The target is a VOC domain-containing protein from a Chloroflexota bacterium.

Target sequence: MLLKMHHTGFVVSDLDIVARFYKDVIGLTPLPRRERDGGPISQILGYERTHIKIAEFVHGEYMLELIEYVHPPGSDAHIKERNSFGASHIAFVVEDIDEAYERLIANGAQRLNPPIEIADGKKGCYLQDPDGNWVELLELG

Starting minibinder: SSEEEREEILEQMLKVLKRLAEVLEEEIAYAEDEEETEEVVEYYLDFAMDYLEEVAEELEAAQ

All structures and binding effects here are computed predictions, and it would take experiments to confirm them.

## Variant 1: E27Q

Say we engineer E27Q into the binder's first helix. Gain, loss, or no real change in predicted binding?

Result: Loss. In the parent, meaning the best design so far, E27 rests against target R34 and forms a salt bridge with target R36. Glutamine has a similar shape but no charge. The lost attraction may be the cause, though the variant has no reliable pose to inspect.

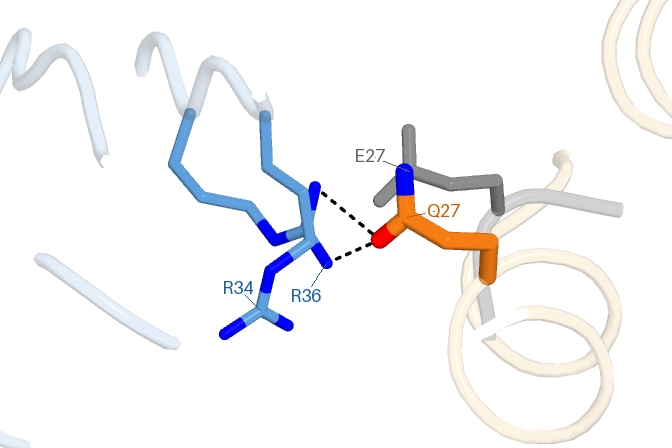
E27Q beside target R34 and R36, with the old side chain in gray, the new one in orange and target residues in blue. In every panel, a dashed line is a polar contact in that particular model; the text goes by what most predictions agree on, which may be fewer bonds.

## Variant 2: Y43L

Would Y43L, in the second helix, tighten or loosen the modelled grip on the target?

Result: Tighten it. Tyrosine touches target P32, while leucine has no consistent partner. Elsewhere, binder R19 gives up contacts with target L31 and E56, leaves the like-charged target R34 and hydrogen-bonds to target H6. That rearrangement may explain the gain, even though binder K18 now sits near another positive charge, target K4. Y43L is carried forward.

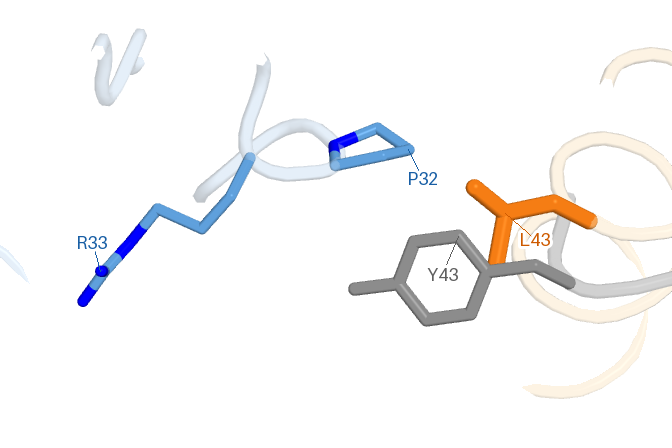
Y43L with target P32 and R33.

## Variant 3: Y30L

Relative to the new parent, is Y30L predicted to bind more tightly or more loosely?

Result: More loosely. Both side chains lie against target R36, but leucine cannot make tyrosine's hydrogen bond to the backbone of target G38. Binder R19 also loses its bonds to target H6, and either loss could contribute.

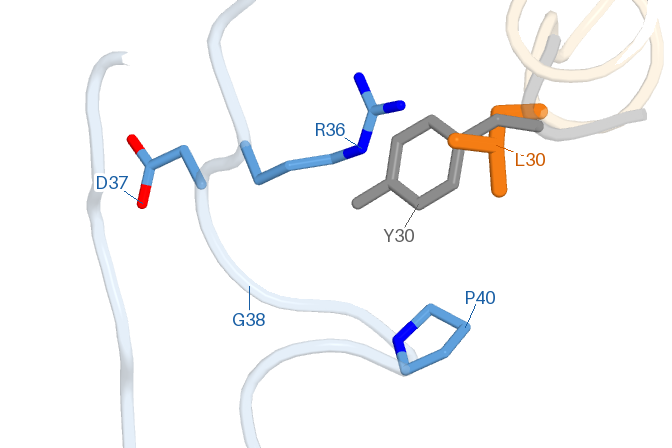
Y30L with target R36, D37, G38 and P40.

## Variant 4: F47L

Suppose we put F47L into the second helix. Gain, loss, or no real change in computed binding?

Result: A large loss. The phenylalanine ring covers target loop residues L31 and P32, and with leucine the binder cannot be placed with confidence. Being hydrophobic is apparently not enough here.

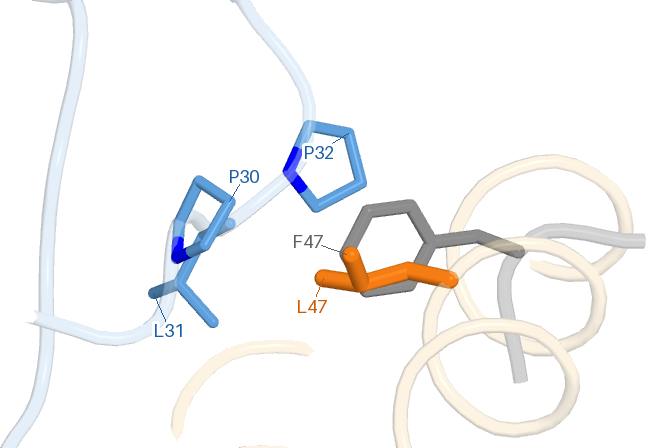
F47L with target P30, L31 and P32.

## Variant 5: V23N

Would V23N, in the first helix, be expected to tighten or loosen the grip?

Result: Tighten it. Asparagine keeps valine's contact with target R34 and adds a hydrogen bond to target E56, while binder E26 gains a salt bridge to target R36. A small polar amide probably suits these charged strand residues better than a hydrocarbon does. V23N joins Y43L in the parent.

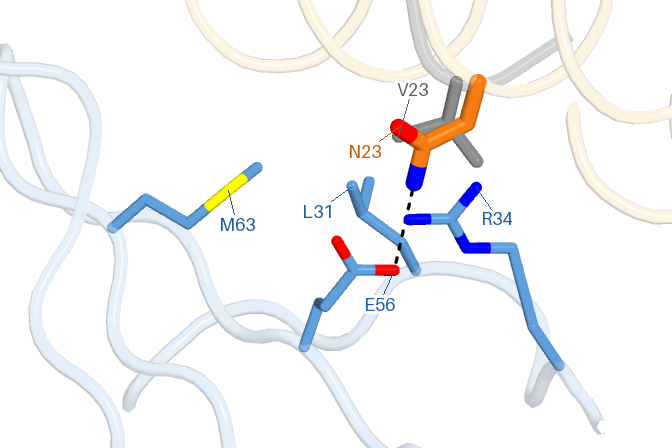
V23N with target L31, R34, E56 and M63.

## Variant 6: E27R

Next to this parent, is E27R a tighter or a looser binder in the predictions?

Result: Much looser. Binder E27 now forms salt bridges with both R34 and R36 of the target. Arginine would bring a third positive charge into that cluster, so repulsion is a likely cause, although no dependable pose emerges.

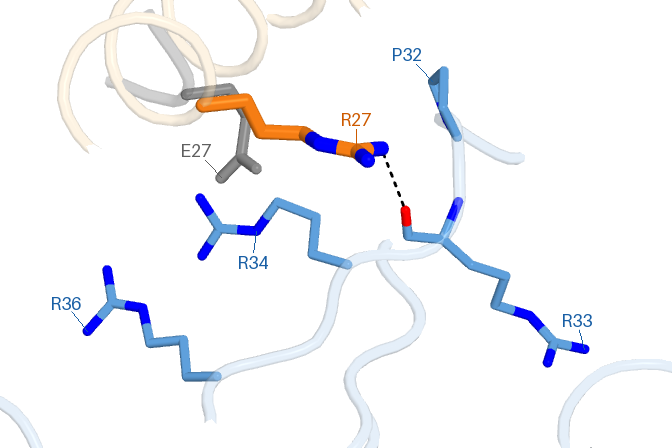
E27R with target P32, R33, R34 and R36.

## Variant 7: E22T/F47Q

Say we introduce E22T/F47Q. Gain, loss, or no real change in predicted binding?

Result: A large loss. Binder E22 only grazes target H6, and threonine makes no lasting contact. Binder Q47 keeps target P32 and hydrogen-bonds to the target's P30 backbone, but loses the ring's contact with L31. Binder Q12 also loses its bonds to target T29 and V58. The two mutations' effects cannot be separated.

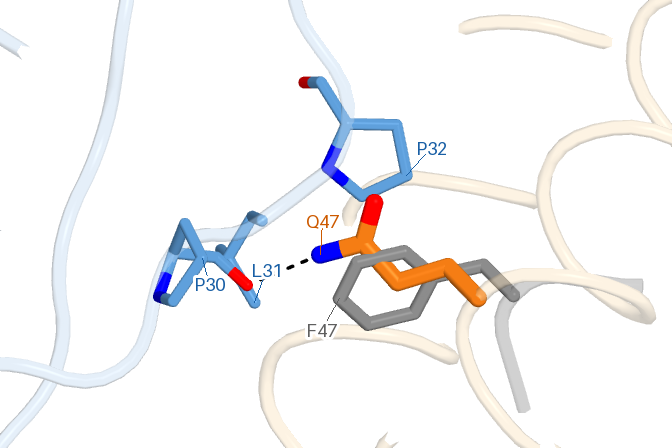
F47Q with target P30, L31 and P32.

## Variant 8: E27Q/F47M

Would E27Q/F47M tighten or loosen the computed grip?

Result: Loosen it greatly. The pair removes both the charge facing target R34 and R36 and the ring covering target P30 to P32, leaving no trustworthy pose. E27Q is unfavorable alone in the starting design, so methionine's share is unclear.

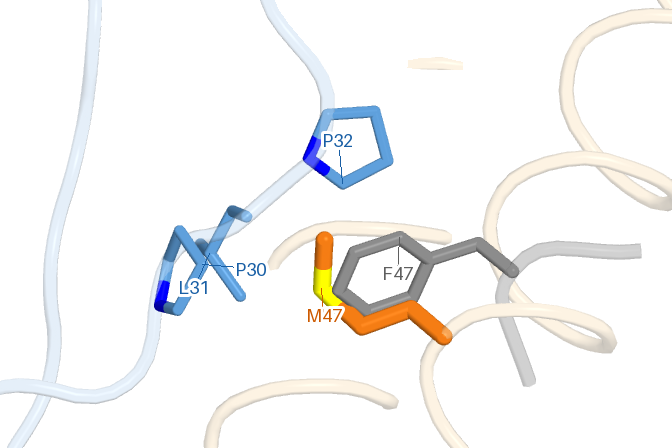
F47M with target P30, L31 and P32.

## Variant 9: E26H

Relative to the parent, is E26H modelled as a tighter or a looser binder?

Result: Looser. Binder E26 pairs with target R34 and R36, whereas histidine only brushes R34. A new hydrogen bond from binder E22 to target H6 apparently does not make up the difference.

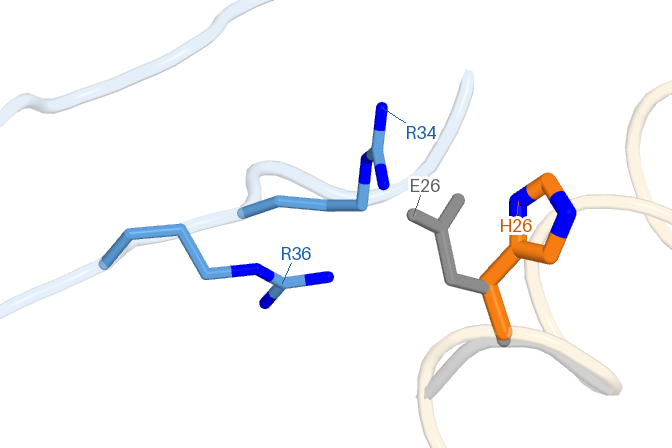
E26H with target R34 and R36.

## Variant 10: R19I

Suppose we build R19I into the first helix. Gain, loss, or no real change in expected binding?

Result: A large loss. Isoleucine preserves the packing against target V58 and M63. It cannot replace arginine's hydrogen bonds to the target's H6 side chain and its H6 and E61 backbone, suggesting that the polar tip matters. Binder Q12 also loses its bond to target T29.

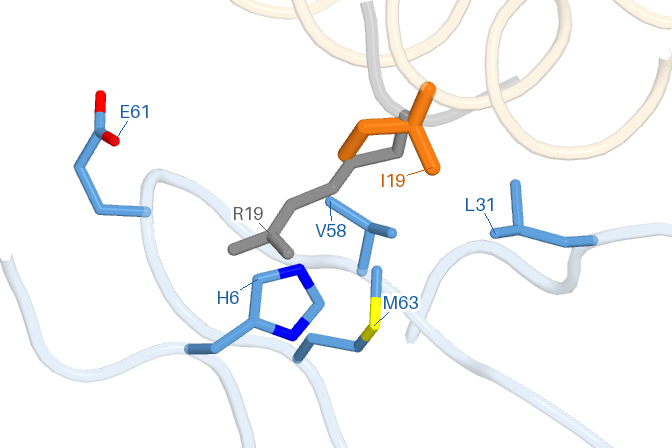
R19I with target H6, L31, V58, E61 and M63.

## Variant 11: F47H

Would F47H tighten or loosen the predicted grip?

Result: Neither, likely. Histidine still lies against target L31 and P32 and hydrogen-bonds to the backbone of target P30, while binder L43 picks up target P32. Another flat aromatic ring seems able to stand in for phenylalanine. With no clear gain, the parent keeps F47.

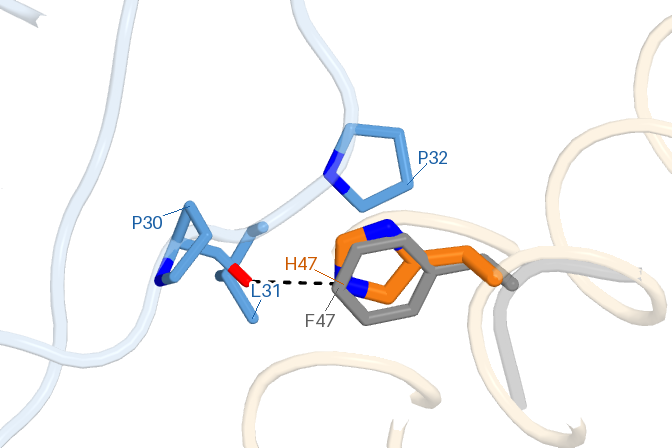
F47H with target P30, L31 and P32.

## Variant 12: V16F/E27Y

Compared with the parent, is V16F/E27Y computed to be tighter or looser?

Result: Much looser. Binder F16 adds target L31 to valine's contacts with target T29 and V58, but nearby binder Q12 loses its hydrogen bonds. Binder Y27 trades the salt bridges to target R34 and R36 for a bond to the backbone of target E35. Crowding, lost charge or both may be responsible.

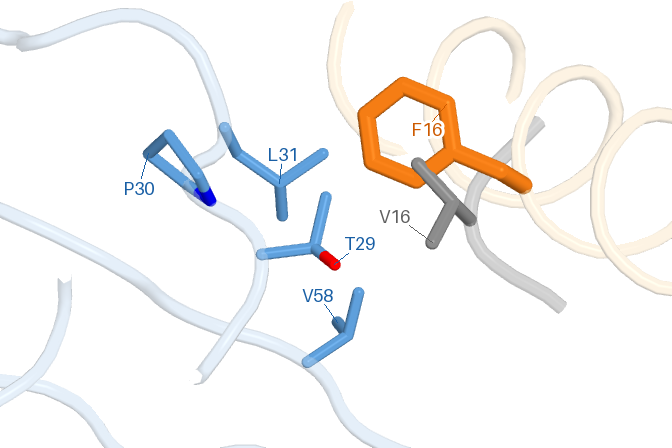
V16F with target T29, P30, L31 and V58.

## Variant 13: F47K

Say we engineer F47K into the binder. Gain, loss, or no real change in modelled binding?

Result: Loss. Like histidine, lysine bonds to the backbone of target P30 and touches target P32, as binder L43 again does. Unlike histidine, it misses target L31, which suggests that a flexible chain covers this loop less well than a ring.

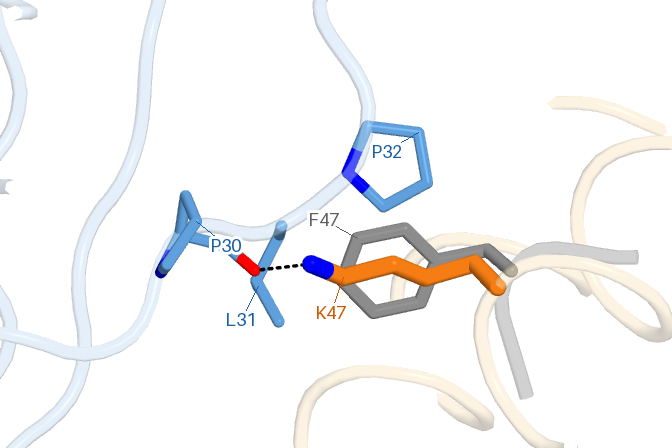
F47K with target P30, L31 and P32.

## Variant 14: E26Q

Would E26Q be predicted to tighten or loosen the grip?

Result: Neither, likely. The salt bridges to target R34 and R36 give way to a hydrogen bond with R34. Taken with E26H, this suggests that binder position 26 needs a good polar contact more than a charge. The parent keeps E26.

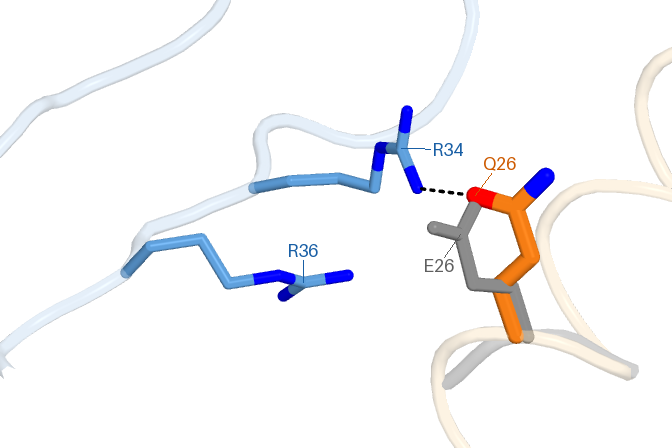
E26Q with target R34 and R36.

## Variant 15: Y51D

Relative to the parent, is Y51D expected to be a tighter or a looser binder?

Result: Looser. Tyrosine extends from the second helix to lean on target loop residue T29. The much shorter aspartate hardly reaches it, so lost packing is a plausible explanation.

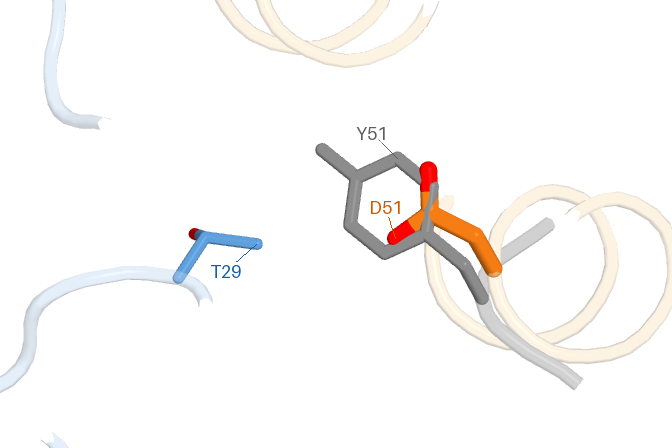
Y51D with target T29.

## Variant 16: K15N/Y30L

Suppose we make K15N/Y30L in the first helix. Gain, loss, or no real change in predicted binding?

Result: Gain. Binder N15 exchanges lysine's salt bridge with target E61 for a hydrogen bond to the backbone of target G60, and binder L30 keeps the contact with target R36. Binder E22 gains a bond to target H6, while binder E26 loses its bridge to target R36.

Y30L alone is unfavorable in variant 3, but the current parent's tyrosine already lacks the bond to target G38, so replacing it may cost less. Neither mutation can take sole credit, and both are carried forward.

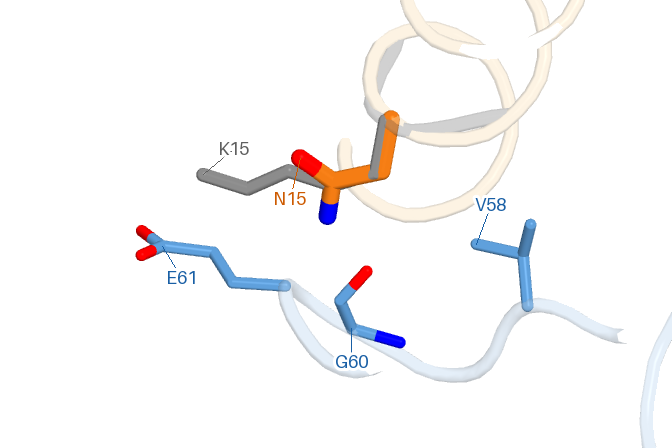
K15N with target V58, G60 and E61.

## Variant 17: R19E/F47M

Would R19E/F47M tighten or loosen the new parent's modelled grip?

Result: Loosen it greatly. Binder E19 still bonds to target H6 and touches target V58 and M63, but it loses arginine's backbone bonds and puts a negative charge near target E61. Binder M47 holds only P32 of the target loop, and binder E22 loses its bond to target H6. Both mutations may contribute.

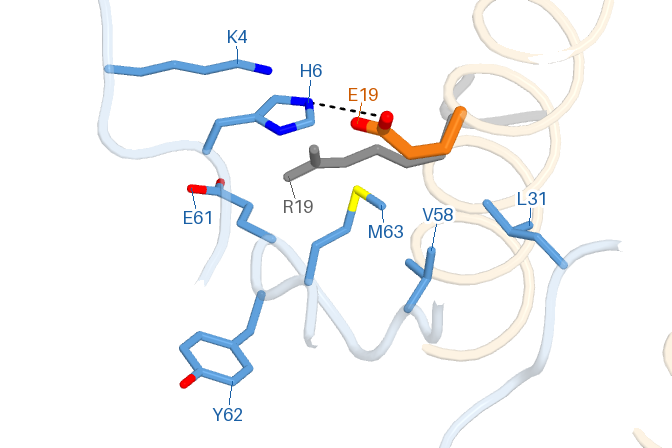
R19E with target residues including H6, V58, E61 and M63.

## Variant 18: N15S/F47I

Against the parent, is N15S/F47I predicted to be tighter or looser?

Result: Looser. Serine keeps the backbone bond to target G60 but not the packing there, and isoleucine touches target P32 without P30 or L31. Target L31 also loses binder L20, though it gains binder R19. Thinner packing at either mutated site could explain the decline.

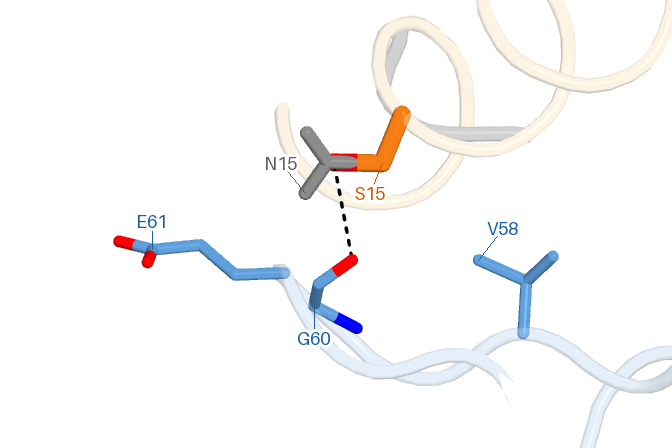
N15S with target V58, G60 and E61.

## Variant 19: L20F/F47V

Say we introduce L20F/F47V. Gain, loss, or no real change in computed binding?

Result: Loss. Both new side chains touch target P32, but both lose target L31, and valine also gives up target P30. A ring added on the first helix does not appear to replace the one removed from the second.

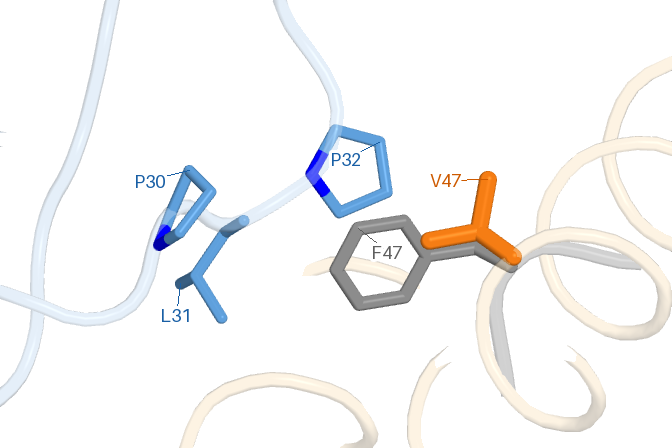
F47V with target P30, L31 and P32.

## What the predictions favor

The best design is variant 16, which carries K15N/V23N/Y30L/Y43L. It has a confidently modelled interface and is predicted to bind far better than the starting design.

Final sequence: SSEEEREEILEQMLNVLKRLAENLEEEIALAEDEEETEEVVELYLDFAMDYLEEVAEELEAAQ

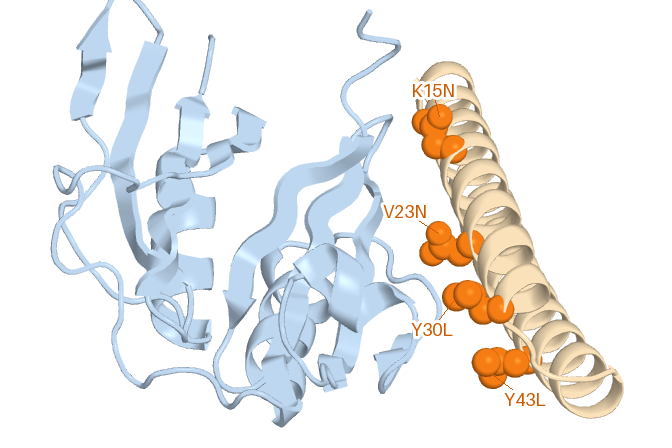
The final complex, with the target in pale blue, the binder in pale orange and the mutated side chains as orange spheres.

Along the binder's first helix, the predictions favor polar groups matched to the target's strands. Position 27 wants glutamate facing target R34 and R36, while position 26 accepts glutamate or glutamine. Asparagine at 23 reaches target E56, and arginine at 19 combines packing on target V58 and M63 with hydrogen bonds to target H6 and E61. In the best design, the amides of binder Q12 and N15 hold the backbone around target G60.

Against the target loop from T29 to P32, the predictions favor close packing by binder V16, L20, Y44 and Y51, along with a ring at 47, either phenylalanine or histidine. Leucine is preferred to tyrosine at binder position 43, while at 30 its value depends on context.

The changes to avoid are neutralizing or reversing the binder's charge at 27, removing arginine's polar tip at 19, and giving up the rings at 47 or 51. Phenylalanine at 16 or 20 also looks unpromising, though each appears only alongside a second mutation.